# Reading a minibinder's interface, replacement by replacement

A methionine sits on a strand of 6-carboxy-5,6,7,8-tetrahydropterin synthase, in the middle of a site rich in histidines. This enzyme is our target, and our design is a 65-residue minibinder that meets it with two helices and nearby loops. Every structure and every change in binding described here is computed, with nothing measured.

Target sequence: MNRAGSASVSGTGSSDSLHPSGPRESALFSITVRDHVMIAHSLRGEVFGPAQQRHGATYLVDATFRRRELDADGIVVDIALATAQLSATLADLNHRDLDEHPEFAGLNTTTEFLARTIADRLAERIAAGALGPGAAGLTGLAVTLHESHVAWASYEREL

Starting binder: MSRYRRLLHEAGLELIRIREEGDGEYDEEDVEILREIQFAEIESEEEERAAEERLERLLRRLRRR

Computed backbone of the complex, before any changes:
Amino acid sequence: MNRAGSASVSGTGSSDSLHPSGPRESALFSITVRDHVMIAHSLRGEVFGPAQQRHGATYLVDATFRRRELDADGIVVDIALATAQLSATLADLNHRDLDEHPEFAGLNTTTEFLARTIADRLAERIAAGALGPGAAGLTGLAVTLHESHVAWASYEREL
Amino acid sequence: MSRYRRLLHEAGLELIRIREEGDGEYDEEDVEILREIQFAEIESEEEERAAEERLERLLRRLRRR
């Protein structure tokens, strides 16, 4: 098994290297696209203080796509497609009261929770081919929700 | 929670109310104003008070709709 992700057609190589790879093998290329989402919700728990009451929350949302090797065109991912897929993923959440959303019943829709939710839905779109054939080489995805210019939460996963 | 953050939470809620009630389509410029205030680099108490005043004006406008 080749854990380096560099051999898309050869999944049979041994991954038992005795030494860490050099800086280039551990390096990643990335592209980030940004959109925004506005929701209403309330959070259960004393730690949340006034946020326990229903309130609006706006986030800047960064989606970062990562790969080890550029594709045949020398890119990570088509930025227009990435932007469109992020926007489409956010559309189900945008301008809604998440307390009334059946999918989230009984759950705290914290910034961290939402980062994971968005990342997983975007990963499903990627797996379905929404970013085109070149995107098969993507190895990672991170989603960051910014609460202010100094505070954010992220969720990172493999693809 | 600070007065600034409370006003941000209230403004966001009003924008969602307007959208949900369907009676008045909110102005995309109001959404942009809220984002601009929320993500601005505020470095002083004077700047924070100015942001609060902007939020209060926004809220008054939204509550008239």
């Amino acid at each position: 098994m080749n854990r380096a992700g560099s051999a898309s057609v050869s999944g049979t190589g041994s991954s038992d290297s005795l030494h860490p790879s050099g800086p280039r093998e551990s390096a990643l290329f990335s592209i980030t696209v940004r959109d925004h989402v506005m929701i209403a919700h309330s959070l259960r728990g004393e730690v949340f203080g006034p946020a326990q009451q229903r309130h609006g929350a706006t986030y800047l949302v960064d989606a970062t796509f990562r790969r080890r090797e550029l594709d045949a065109d020398g890119i990570v991912v088509d930025i227009a497609l990435a932007t469109a897929q992020l926007s489409a993923t956010l559309a189900d959440l945008n301008h809604r009261d998440l307390d009334e959303h059946p999918e989230f019943a009984g759950l705290n829709t914290t910034t961290e929770f939402l980062a994971r939710t968005i990342a997983d839905r975007l990963a499903e779109r990627i797996a379905a081919g929404a970013l085109g054939p070149g995107a098969a080489g993507l190895t990672g995805l991170a989603v960051t929700l910014h609460e202010s210019h100094v505070a954010w939460a992220s969720y990172e996963r493999e693809l | 929670m600070s007065r600034y953050r409370r006003l941000l939470h209230e403004a966001g809620l009003e924008l969602i109310r307007i959208r949900e009630e369907g009676d008045g389509e909110y102005d995309e410029e109001d959404v942009e104003i809220l984002r601009e205030i929320q993500f601005a680099e505020i470095e002083s108490e004077e700047e924070e008070r100015a942001a609060e005043e902007r939020l209060e004006r926004l809220l008054r406008r939204l509550r008239r709709r």

Each mutant alters the binder and is compared with the running best, initially this starting design.

## F to Y at position 39, E to N at position 41

Q: Is this pair predicted to bring a gain in affinity?

A: No, predicted affinity falls sharply. On helix 2, Y39 forms hydrogen bonds to the backbone of target L60 and H146 but gives up phenylalanine's packing against target T58 and Y59. In the following loop, N41 adds a hydrogen bond to target H149. The new bonds may not repay the lost packing, though either replacement could be responsible.

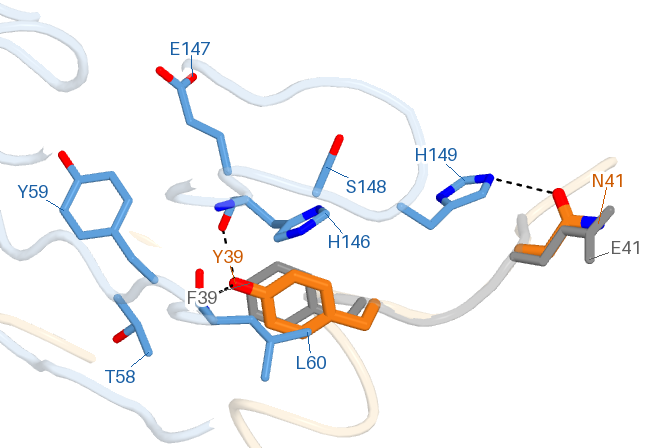
F to Y at position 39 and E to N at position 41, with old side chains gray, new ones orange, and target T58 to L60 and H146 to H149 blue. Only one of the repeated predictions is pictured each time, with dashes for its possible hydrogen bonds; the text counts only contacts that most of the models share.

## G to L at position 12

Q: Does this replacement strengthen modelled binding?

A: No, modelled binding gets weaker. G12, on helix 1, only grazes target M38 and G56, whereas leucine rests against both and A57. However, binder H9 loses its backbone-to-backbone hydrogen bond with target G56, and binder L15 leaves target M38. Leucine may be too bulky here.

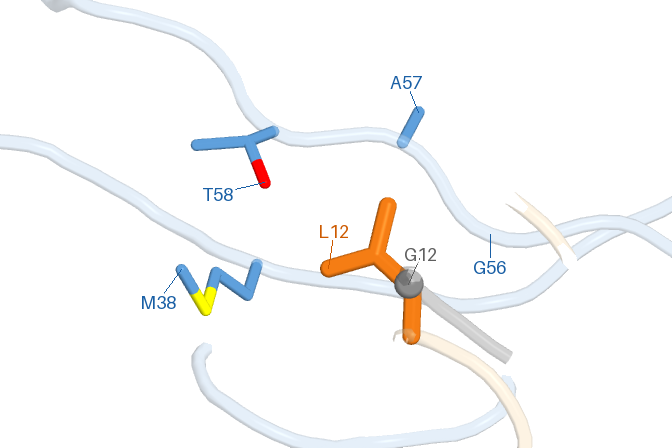
G to L at position 12, beside target M38, G56, A57 and T58.

## H to Q at position 9, E to P at position 41

Q: Compared with the running best, does this version have improved predicted binding?

A: Yes, predicted binding improves, and both replacements carry forward. On helix 1, Q9 keeps histidine's contacts with target H55 and G56. P41 still lies against target H149, although binder A40 loses its backbone hydrogen bond there. Proline may stiffen the loop, but the contacts do not explain the gain, and neither replacement is tested alone.

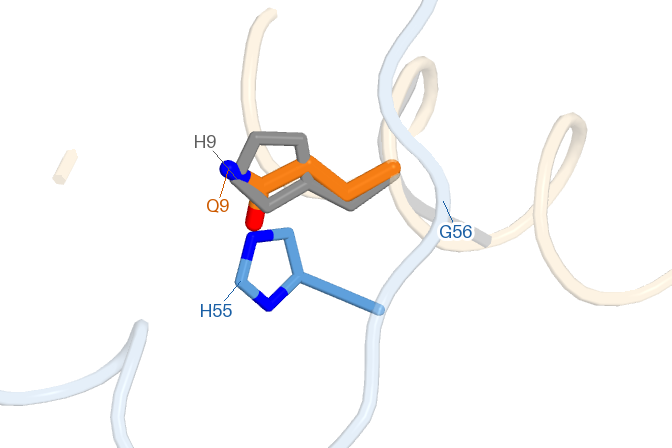
H to Q at position 9, beside target H55 and G56.

## G to T at position 12

Q: Would this replacement be expected to raise or lower binding?

A: Raise it, most likely, so T12 joins the running best. Where glycine made little contact, threonine fits against target M38, G56 and A57 and forms a hydrogen bond to T58. A compact side chain with a hydroxyl seems to suit this spot, even though binder E20 loses its salt bridge to target R54.

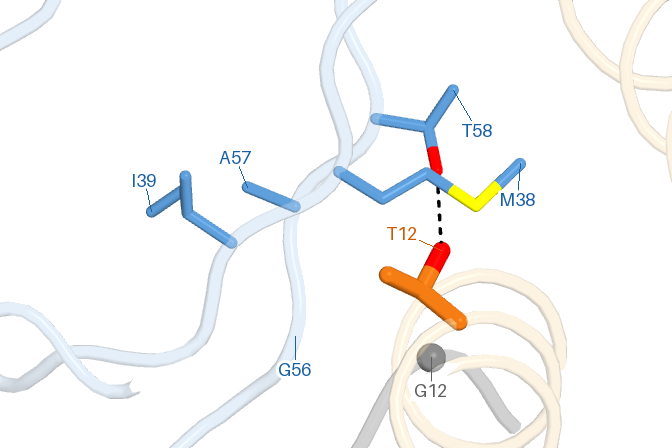
G to T at position 12, with target M38, I39, G56, A57 and T58.

## L to F at position 13, F to K at position 39

Q: Is this mutant worth synthesizing if the goal is tighter binding?

A: No, it is predicted to bind far worse. On helix 1, F13 keeps target H55 and trades G56 for R54. K39 retains only target L60, losing Y59 and H146 through S148. A flexible, charged chain is plausibly a poor substitute for the ring, though F13 may contribute.

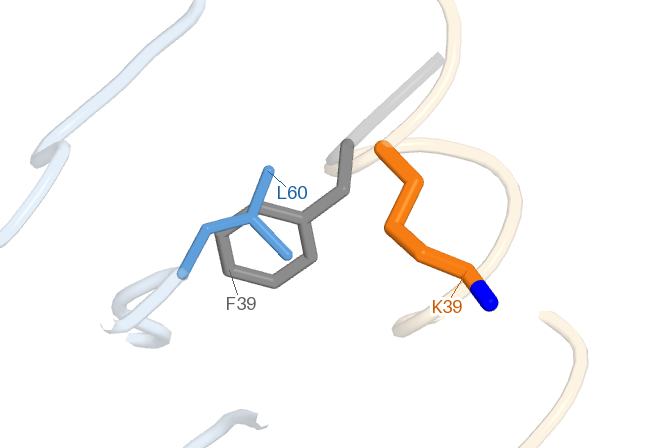
F to K at position 39 near target L60, with the old binder laid onto the new pose.

## I to A at position 16, I to V at position 42

Q: Do these replacements give a computed gain in affinity?

A: No, they greatly reduce computed affinity. I16, on helix 1, nestles against target M38, I39, A40 and H95, while alanine merely brushes the last two. Loop position 42 skims target H149 with either side chain. Lost hydrophobic packing at position 16 is the likelier cause, but it is not isolated.

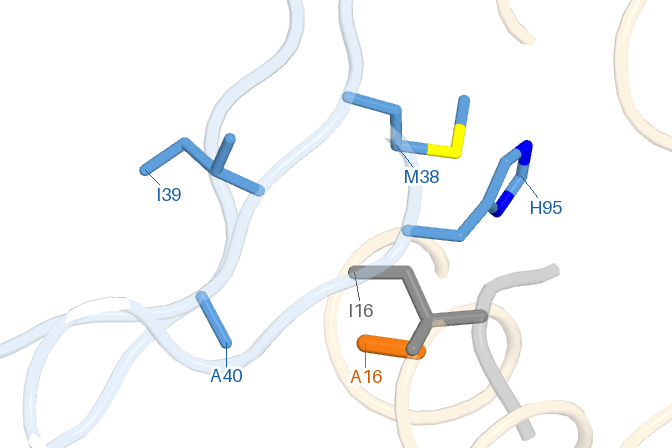
I to A at position 16, facing target M38, I39, A40 and H95.

## F to M at position 39

Q: Does methionine here strengthen predicted binding?

A: No, predicted binding gets much weaker. Like lysine, it holds target L60 but loses Y59 and H146 through S148. This lone replacement suggests that hydrophobicity is not enough, and that the broad, flat ring is what spans these strands.

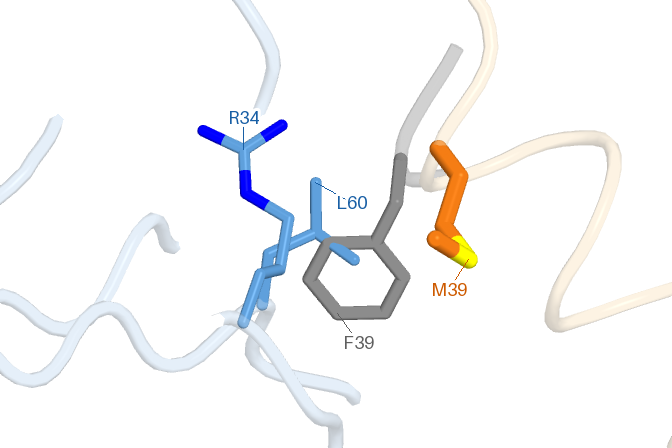
F to M at position 39 near target R34 and L60, with the old binder overlaid on the new pose.

## L to Y at position 15, E to R at position 20

Q: Set beside the running best, does this version show improved modelled binding?

A: Yes, modelled binding improves, and both helix 1 replacements are kept. Y15 preserves leucine's contact with target M38 and also reaches H95. E20 only grazes target H95, and R20 grazes H95 and R96. The larger ring may help, as may removing a negative charge near target E100, but their shares cannot be separated.

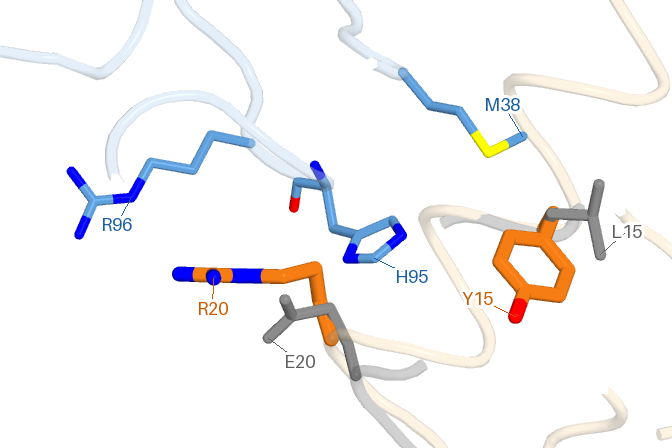
L to Y at position 15 and E to R at position 20, with target M38, H95 and R96.

## R to K at position 19, I to P at position 42

Q: Should we expect this pair to raise or lower binding?

A: Lower it, by a wide predicted margin. On helix 1, K19 meets target H95 as arginine does, while P42 loses a faint contact with target H149. Binder T12 also loses target M38 and its hydrogen bond to T58, and binder Y15 leaves target H95. Proline may distort the loop and shift the fit.

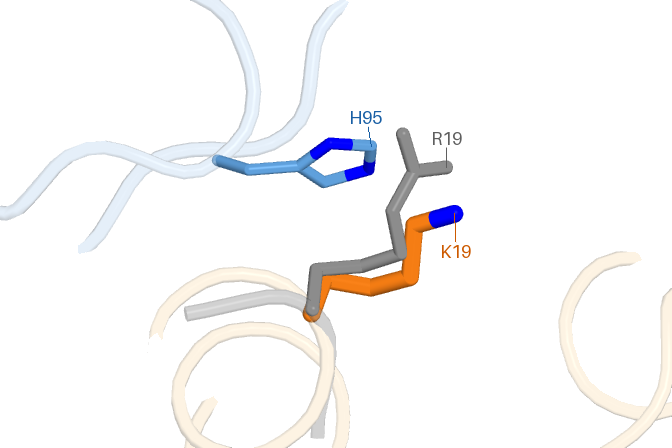
R to K at position 19, beside target H95.

## T to A at position 12, R to Q at position 19

Q: For tighter binding, is this mutant worth making?

A: No, it is expected to bind worse. A12 keeps threonine's packing against target M38, G56 and A57 but lacks the hydroxyl to bond with T58. Q19 still touches target H95. The missing bond is a plausible cause, although losing arginine could also matter.

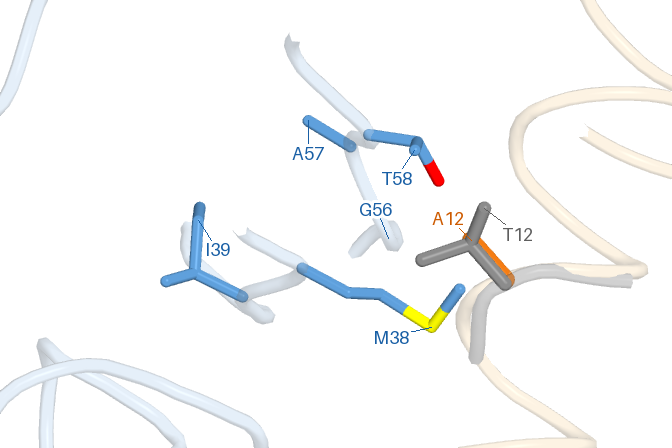
T to A at position 12, with target M38, I39, G56, A57 and T58.

## Q to Y at position 9, A to Y at position 40

Q: Are these predicted to be gain-of-affinity replacements?

A: No, they reduce predicted affinity. Y9 keeps the contacts with target H55 and G56, and Y40 in the loop, like alanine, hardly reaches target H149. The rings gain no partners, while binder T12 loses its hold on target M38 and T58, which may explain the decline.

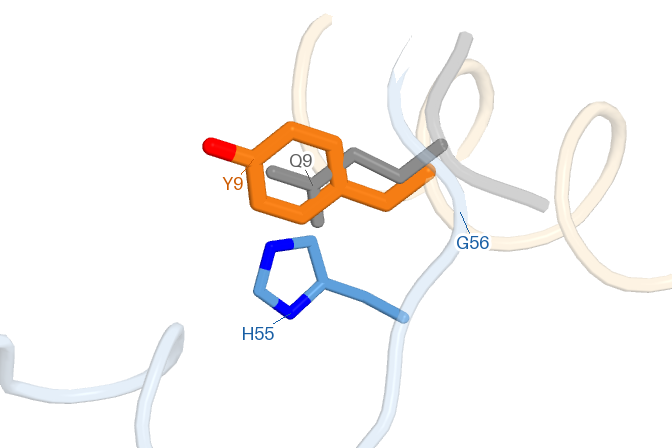
Q to Y at position 9, beside target H55 and G56.

## I to T at position 16

Q: Does threonine here strengthen computed binding?

A: No, computed binding weakens. T16 keeps target I39 and H95 but loses target M38 and A40, and binder T12 no longer bonds to target T58. As with alanine, a smaller, less hydrophobic side chain appears to leave this patch underfilled.

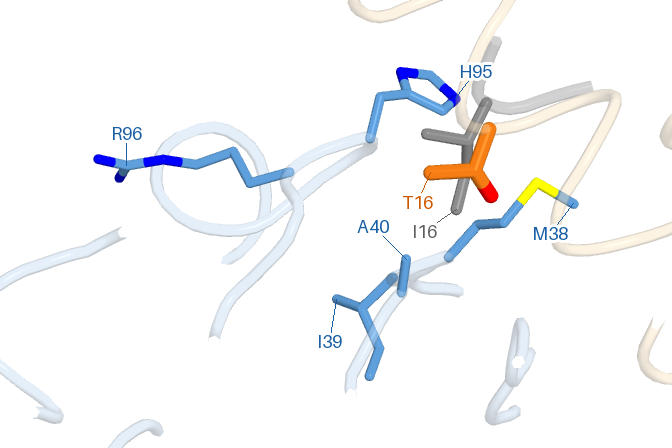
I to T at position 16, facing target M38, I39, A40, H95 and R96.

## I to P at position 42, E to R at position 43

Q: Does this version improve on the running best in predicted binding?

A: No, predicted binding declines steeply. P42 gives up isoleucine's light touch on target H149, and loop position 43 has no lasting partner before or after. Binder T12 again loses target M38 and T58. Both mutants containing P42 fare badly, suggesting a problem of loop shape, though neither isolates it.

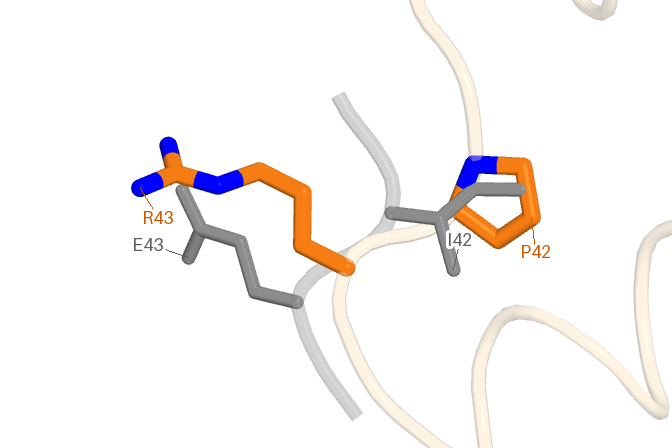
I to P at position 42 and E to R at position 43, with the old binder laid onto the new pose and no target residue close enough to draw.

## Q to L at position 9, R to H at position 19

Q: Relative to the running best, would this pair raise or lower expected binding?

A: Lower it, most likely by a lot. L9 contacts target R54 and H55 but lacks glutamine's backbone hydrogen bond to G56. H19 stays against target H95 and adds a hydrogen bond, while binder T12 loses its bond to target T58. Helix 1 may be seated less well, through either replacement.

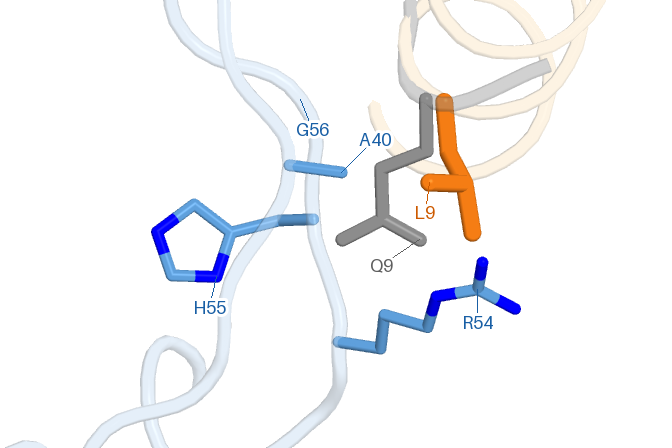
Q to L at position 9 near target A40, R54, H55 and G56, with the old binder overlaid on the new pose.

## R to E at position 5, R to L at position 35

Q: Is this mutant worth synthesizing in pursuit of tighter binding?

A: Probably not, as predicted binding looks about the same, and the running best stays. Position 5, on helix 1, has no stable target contact either way. On helix 2, L35 still leans on target H36 but loses arginine's hydrogen bond to it and contact with L60. Those interactions seem dispensable, unless the replacements offset each other.

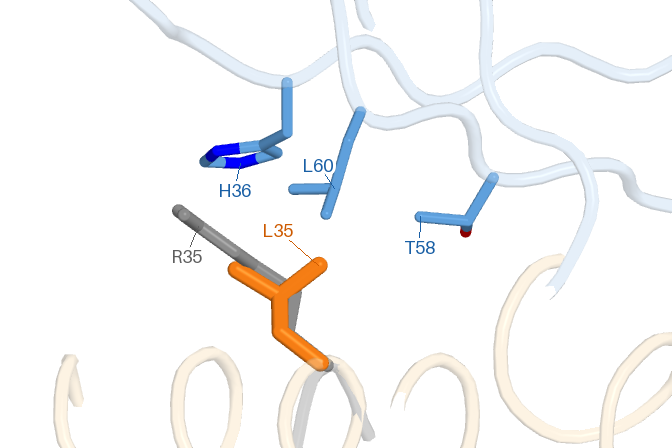
R to L at position 35, with target H36, T58 and L60.

## R to D at position 20, Q to Y at position 38

Q: Does this pair yield a gain in modelled affinity?

A: No, modelled affinity drops heavily. D20 exchanges slight contacts with target H95 and R96 for a like charge near E100. On helix 2, Y38 lies against target T58 but forfeits glutamine's hydrogen bonds to the backbone of T58 and E147. Repulsion and lost bonds could both contribute.

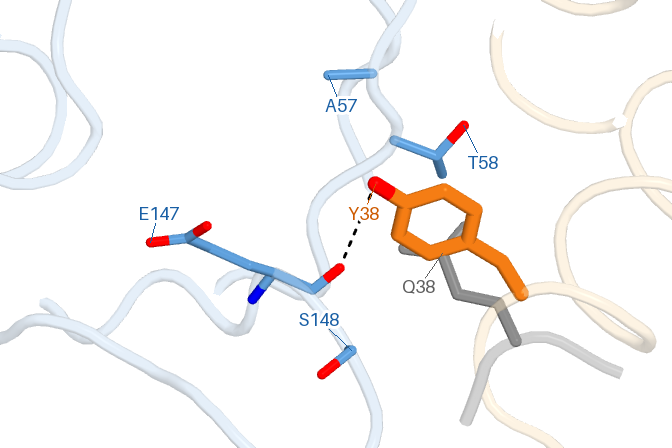
Q to Y at position 38, with target A57, T58, E147 and S148.

## I to L at position 42

Q: Is this replacement predicted to strengthen binding?

A: No, predicted binding gets weaker. Both isomers only skim target H149, so local contacts offer no explanation. Binder T12 loses target M38 and T58, hinting that the loop influences the fit from a distance.

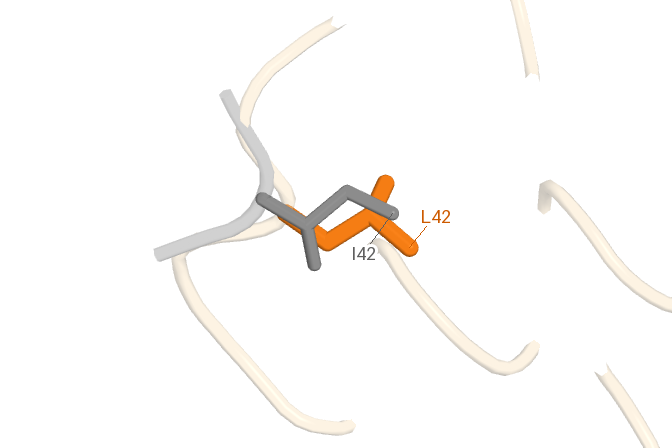
I to L at position 42, with no target residue near enough to draw.

## A to T at position 40, P to A at position 41

Q: Compared with the running best, is computed binding improved in this version?

A: No, computed binding declines. Position 40 still brushes target H149 and position 41 still rests on it, yet binder T12 loses target M38 and T58. A looser loop without proline is one possible cause, and the added bulk of T40 is another.

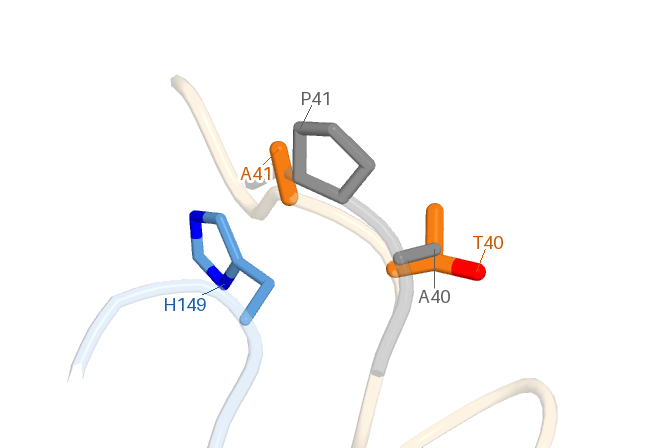
A to T at position 40 and P to A at position 41, beside target H149.

## The overall best and what the target wants

The overall best carries H to Q at position 9, G to T at position 12, L to Y at position 15, E to R at position 20 and E to P at position 41. It is predicted to bind far better than the start, and its interface is modelled with confidence.

Final binder: MSRYRRLLQEATLEYIRIRREGDGEYDEEDVEILREIQFAPIESEEEERAAEERLERLLRRLRRR

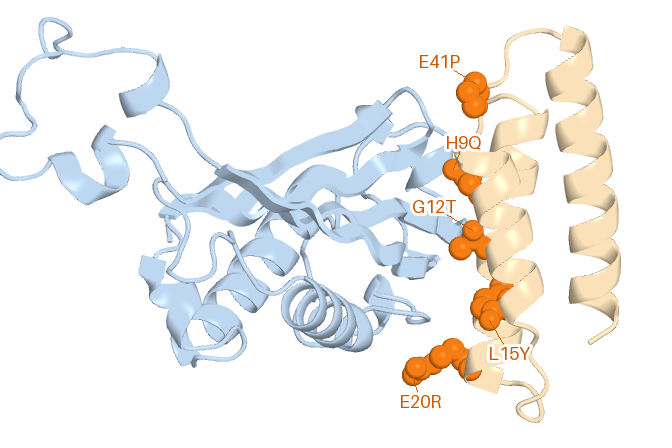
The whole final complex, with the target pale blue, the binder pale orange and side chains that differ from the start as orange spheres.

On helix 1, the predictions favor a compact hydrogen-bonding residue, threonine, at position 12. Its bond to target T58 disappears in many poorer mutants. Position 16 calls for a hydrophobic side chain like isoleucine, large enough to cover target M38, I39, A40 and H95. Y15, spanning target M38 and H95, is favored together with R20, and Q9 together with the loop's P41.

On helix 2, the predictions favor phenylalanine at position 39, lying across target T58 to L60 and H146 to S148. They also appear to favor binder Q38 for its bonds to the target backbone, while position 35 seems more forgiving.

They argue against leucine at position 12, smaller side chains at 16 and giving up phenylalanine at 39. With less certainty, they also discourage a negative charge at 20 and changes at loop positions 40 and 42, especially proline at 42, where a residue that scarcely meets the target may still shape the fit.